The starting design was a 94-residue helical minibinder set against the antitoxin component of a Leptospira toxin-antitoxin system.

Target: MSEEIYERFEFIQESIVIIQTRFEKIKFPDDLINSNDGITILDSIAMRIQAIGDNIKSVVKLDDKFLNKYPDTDWEKIMKMRDVISHHYEGLDHEIIFNICKNKIPELKQSVEFILKLRNGV

Starting design: RLLTREERRRVRREVRAALDAGDEERAFEIIEDVFVPAGGEDGFDNAFDLLQRLRAYRRPRAIAGLAARLADLIERNGPDLRLDRMYLREIARR

The binder leaned mainly on its third and fifth helices. From helix 3, Asp42 and Asp45 paired with the target's Arg22, and Asp45 also reached its Arg48. Helix 5 lay along the target's Glu7, Glu10 and Phe11, while the binder's Leu2 and Arg5 met the region around target Ile39 to Ser44. All structures and effects described here came from computer prediction, not from experiment. Each variant was built on the best design so far, called the parent.

The first variant was P79L/M86R/E90R. The binder's Pro79 had no lasting target contact, Met86 rested on target Glu7, and Glu90 paired with target Arg8 and hydrogen-bonded to Ser58. The modelled interface was essentially unchanged, and the parent was kept. Arg86 formed a salt bridge with Glu7, while Arg90 bonded to target Asn55 but faced the like charge of Arg8, so gains and losses may have cancelled.

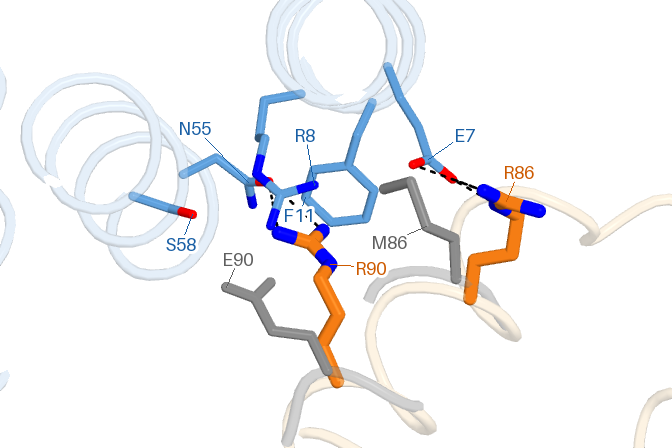
E90R and M86R near target Glu7, Arg8, Asn55 and Ser58, with old side chains gray, new ones orange and target residues blue. Throughout, dashed lines are the polar contacts of just the one model drawn; the text goes by what most predictions agree on, which may be fewer bonds.

D84F replaced an aspartate that paired with the target's Arg48 but also lay near its Glu14. The change was predicted to destabilize the complex severely and was dropped. No reliable pose emerged. The salt bridge probably mattered more than the nearby repulsion, or the ring lacked room.

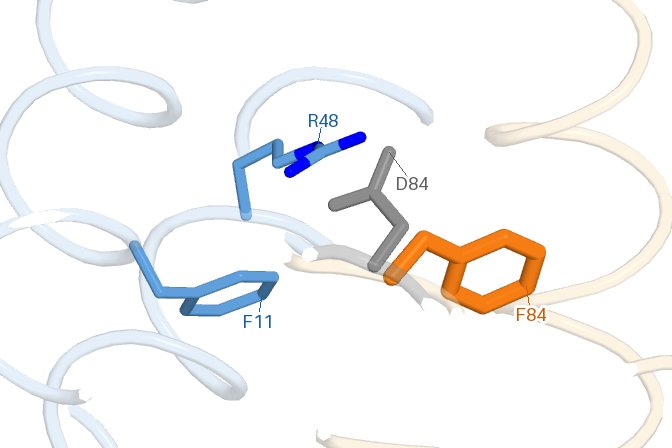
D84F overlaid on the parent's pose, with target Phe11 and Arg48.

In R5M/D49S, the binder's Arg5 had paired with target Asp43 and touched Ile39 and Tyr89, while Asp49 had hydrogen-bonded to Tyr89. The modelled interface deteriorated, so the parent stayed. The variant could not be placed with confidence, and either lost polar interaction could have been responsible.

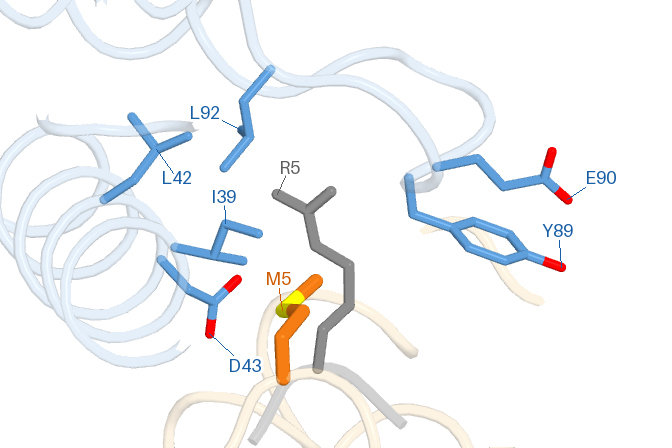
R5M with target Ile39, Asp43, Tyr89 and Glu90.

R12Y altered a helix 1 residue that only grazed the target's Tyr89. It was expected to enhance affinity and became the new parent. Tyr12 also did no more than brush Tyr89, so local contacts did not explain the gain, although the binder's distant Arg94 acquired a salt bridge with target Asp54.

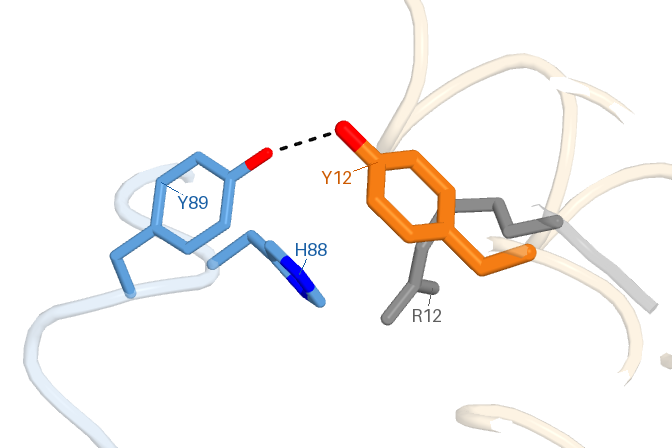
R12Y beside target His88 and Tyr89.

Next, R53D reversed the charge of a helix 3 arginine that lay against the target's His88 in this parent. Expected affinity fell sharply, and the change was rejected. With no trustworthy pose, the cause was uncertain, but a short carboxylate may have been unable to reach the target loop and would have added charge close to the binder's own Asp49.

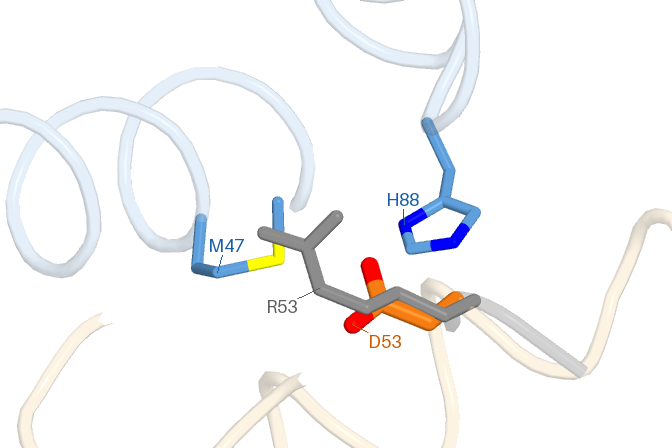
R53D overlaid on the parent's pose, with target Met47 and His88.

L83Y enlarged a helix 5 leucine seated against the target's Glu10, Phe11 and Glu14. Predicted stability stayed about level, and leucine was retained. Tyrosine kept those neighbors and reached Glu7 too, suggesting that extra contact with this largely acidic patch brought little benefit.

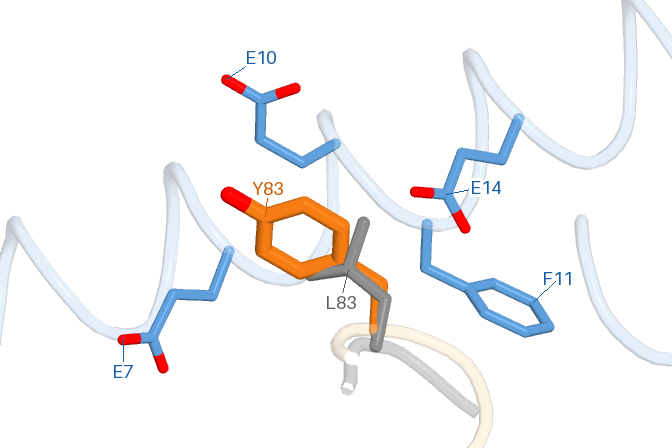
L83Y among target Glu7, Glu10, Phe11 and Glu14.

R55L removed a binder arginine whose only notable contact in the parent was with the like-charged target Arg82. The modelled interface deteriorated badly, and the parent stood. No dependable pose was found, and the parent's contacts did not account for the loss. Arg55 had paired with target Asp54 in the starting model, however, so it may have been more useful than it looked.

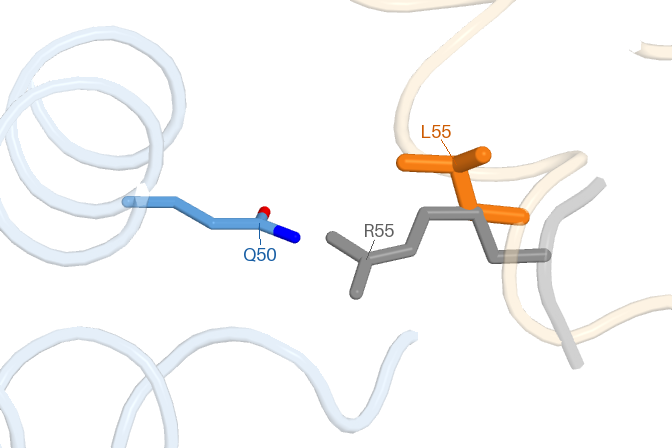
R55L overlaid on the parent's pose, with target Gln50.

L2F/F44M/Y87H changed three packing residues. Leu2 had touched the target's Arg22, Thr40 and Ser44, and Phe44 its Arg48. Tyr87 had nestled among target Phe11, Ala51, Asp54 and Asn55, hydrogen-bonding to Asp54. Together the changes were predicted to destabilize the complex greatly, and none was kept. The binding pose became uncertain, and no single change could be blamed.

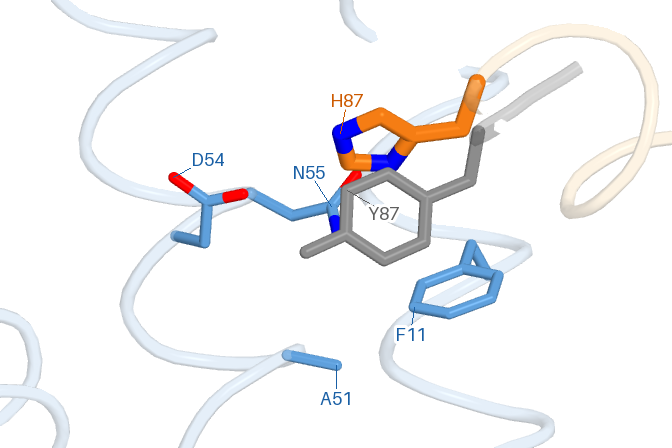
Y87H overlaid on the parent's pose, with target Phe11, Ala51, Asp54 and Asn55.

L83A shortened the leucine that contacted target Glu10, Phe11 and Glu14. This was predicted to stabilize the complex and was carried forward. Ala83 still touched Glu10 and Phe11, the binder's Tyr87 shifted its packing toward target Arg8, and Arg55 regained its salt bridge with Asp54 as Arg94 lost its own. A small side chain that favors helices may have let helix 5 settle more comfortably.

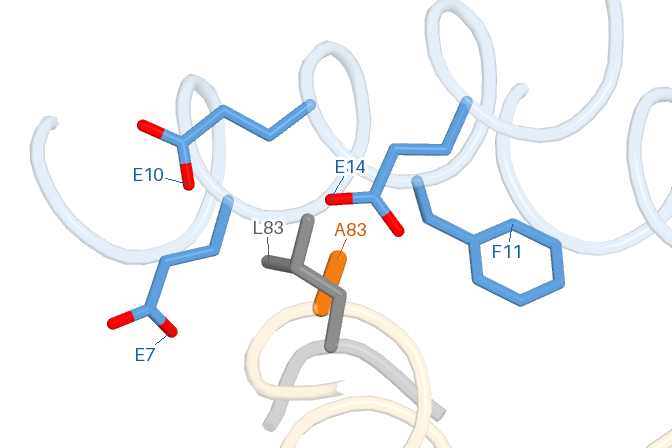
L83A with target Glu7, Glu10, Phe11 and Glu14.

T4D/M86L combined changes at a threonine that skimmed the target's Thr40 and a methionine that rested on its Glu7. The modelled interface improved, and both entered the parent. Asp4 formed a new hydrogen bond with target Asn36, while Leu86 preserved the Glu7 contact. The added bond was a plausible cause, but neither change was tested alone.

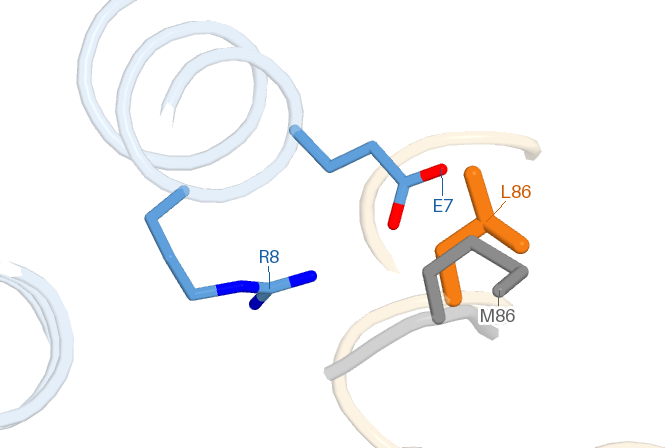
M86L near target Glu7 and Arg8.

In R13A/E25D/E41N, the binder's Arg13 and Glu25 had no persistent target contacts, whereas Glu41 lay on target Ile18, close to Glu14. The variant was expected to enhance affinity and took over as parent. Asn41 kept the Ile18 contact without setting one negative charge beside another. That relief may have helped, though the other two changes, still away from the target, could have acted through the binder's fold.

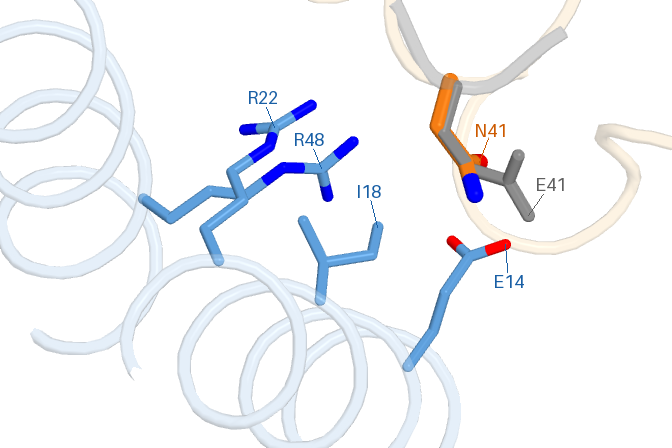
E41N with target Glu14, Ile18, Arg22 and Arg48.

A83G removed the methyl group that now rested on the target's Phe11. A large destabilization of the complex was predicted, so alanine remained. Gly83 made a backbone hydrogen bond to target Glu14 but no longer packed against Phe11. Leucine, tyrosine and alanine had all touched that ring, so some side chain seemed necessary here, and glycine may also have loosened the helix.

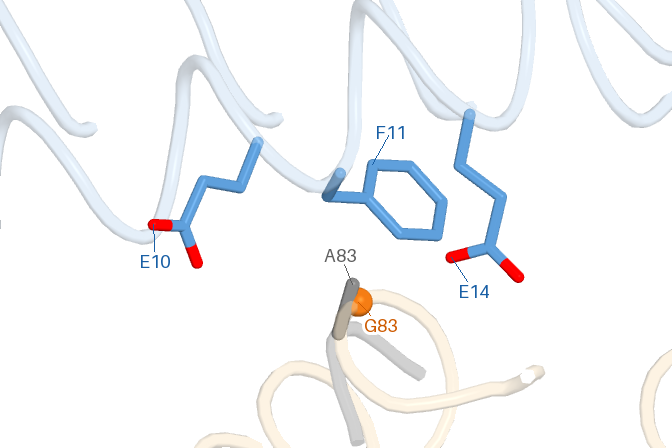
A83G with target Glu10, Phe11 and Glu14.

R82F exchanged the binder arginine that paired with target Glu10 for an aromatic residue. The change was expected to reduce affinity substantially and was discarded. Phe82 hardly reached Glu10, and the binder's Arg94 also lost its link to target Asp54. The acidic patch apparently favored a positive partner at position 82.

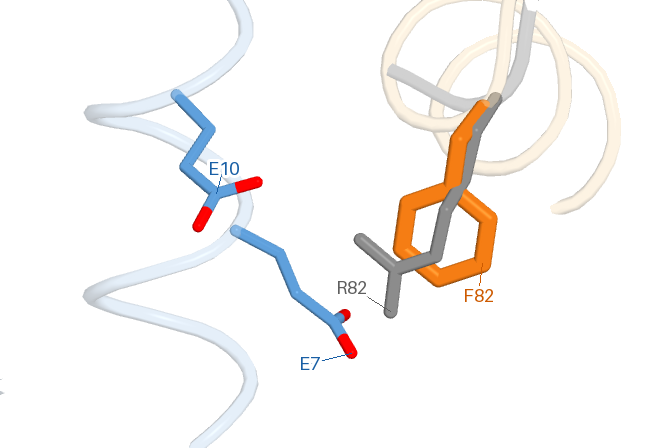
R82F facing target Glu7 and Glu10.

R9V altered a binder arginine that had paired with target Glu90 at the start but had no regular contact in the current parent. The modelled interface neither improved nor deteriorated appreciably, and the parent was kept. Val9 also stayed clear of the target, consistent with a peripheral position.

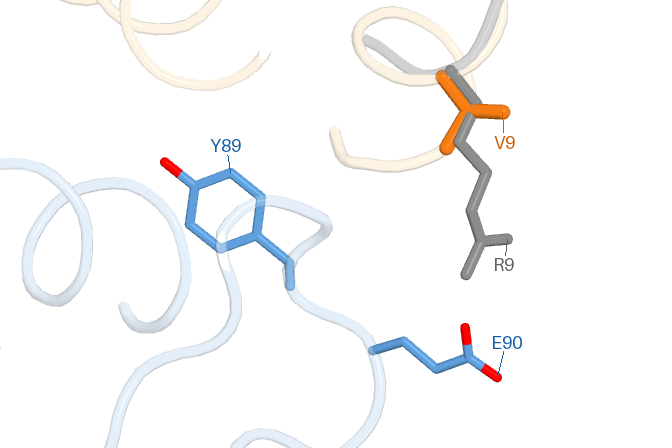
R9V with target Tyr89 and Glu90.

E90W replaced the binder glutamate that hydrogen-bonded to target Ser58 while sitting near the like-charged Asp54. Expected affinity was much the same, and the change was not adopted. Trp90 kept the bond and packed against target Arg8, Ser58 and Leu62, but the binder's Tyr87 and Arg94 lost their polar links to Asp54, perhaps offsetting the added packing.

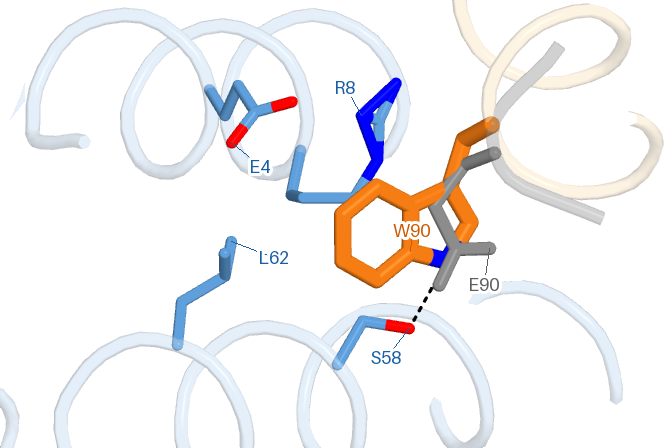
E90W with target Glu4, Arg8, Ser58 and Leu62.

Y87I changed the binder tyrosine that lay against target Phe11, Ala51 and Asn55 and hydrogen-bonded to Asp54. The modelled interface deteriorated markedly, so tyrosine stayed. Ile87 retained only the Phe11 contact. The shorter, branched side chain presumably could not span the site, and it had no hydroxyl to offer Asp54.

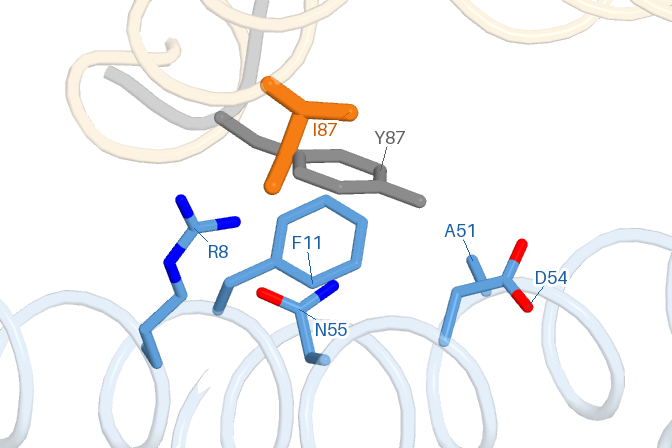
Y87I with target Arg8, Phe11, Ala51, Asp54 and Asn55.

The best design overall was therefore the parent produced by R13A/E25D/E41N, carrying T4D/R12Y/R13A/E25D/E41N/L83A/M86L relative to the start. Its interface was modelled with confidence, and it was predicted to form a far more stable complex than the starting design.

Final design: RLLDREERRRVYAEVRAALDAGDEDRAFEIIEDVFVPAGGNDGFDNAFDLLQRLRAYRRPRAIAGLAARLADLIERNGPDLRADRLYLREIARR

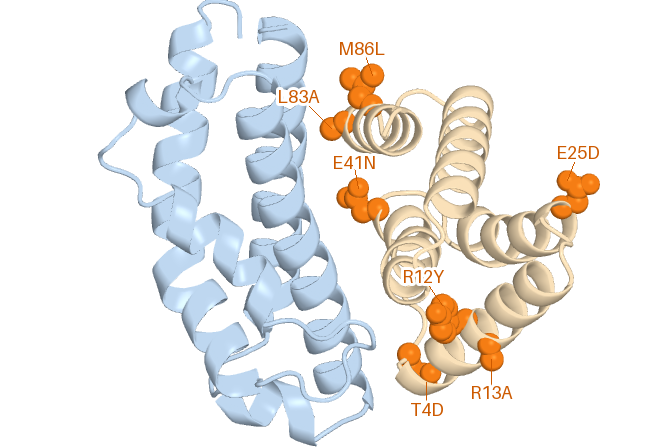
The whole final complex, with the target pale blue, the binder pale orange and side chains that differ from the start as orange spheres.

The predictions favored a binder that combined matched charges with well-fitted packing around the target's Phe11. On helix 5, that meant Arg82 opposite target Glu10, Asp84 opposite Arg48, a small alanine at 83 against Phe11, and Tyr87 reaching from Phe11 to Asn55. On helix 3, Asp42 and Asp45 met the target's Arg22 and Arg48, with Phe44 packed alongside, although their individual worth was not isolated. The same caveat applied to Leu2 and to Arg5, which paired with target Asp43.

The models also favored keeping the binder's Arg53 and Arg55, despite their modest visible contacts, and Tyr12, for reasons that stayed unclear. Asp4 near target Asn36, Leu86 on Glu7 and a neutral Asn41 near Glu14 were favored as parts of combined changes. Binder positions 9 and 90 tolerated substitution, and extra bulk at 83 or 90 brought no clear gain. The changes to avoid, by prediction, were hydrophobic replacements at 55, 82 or 84, an acid at 53, glycine at 83 and a shorter aliphatic side chain at 87.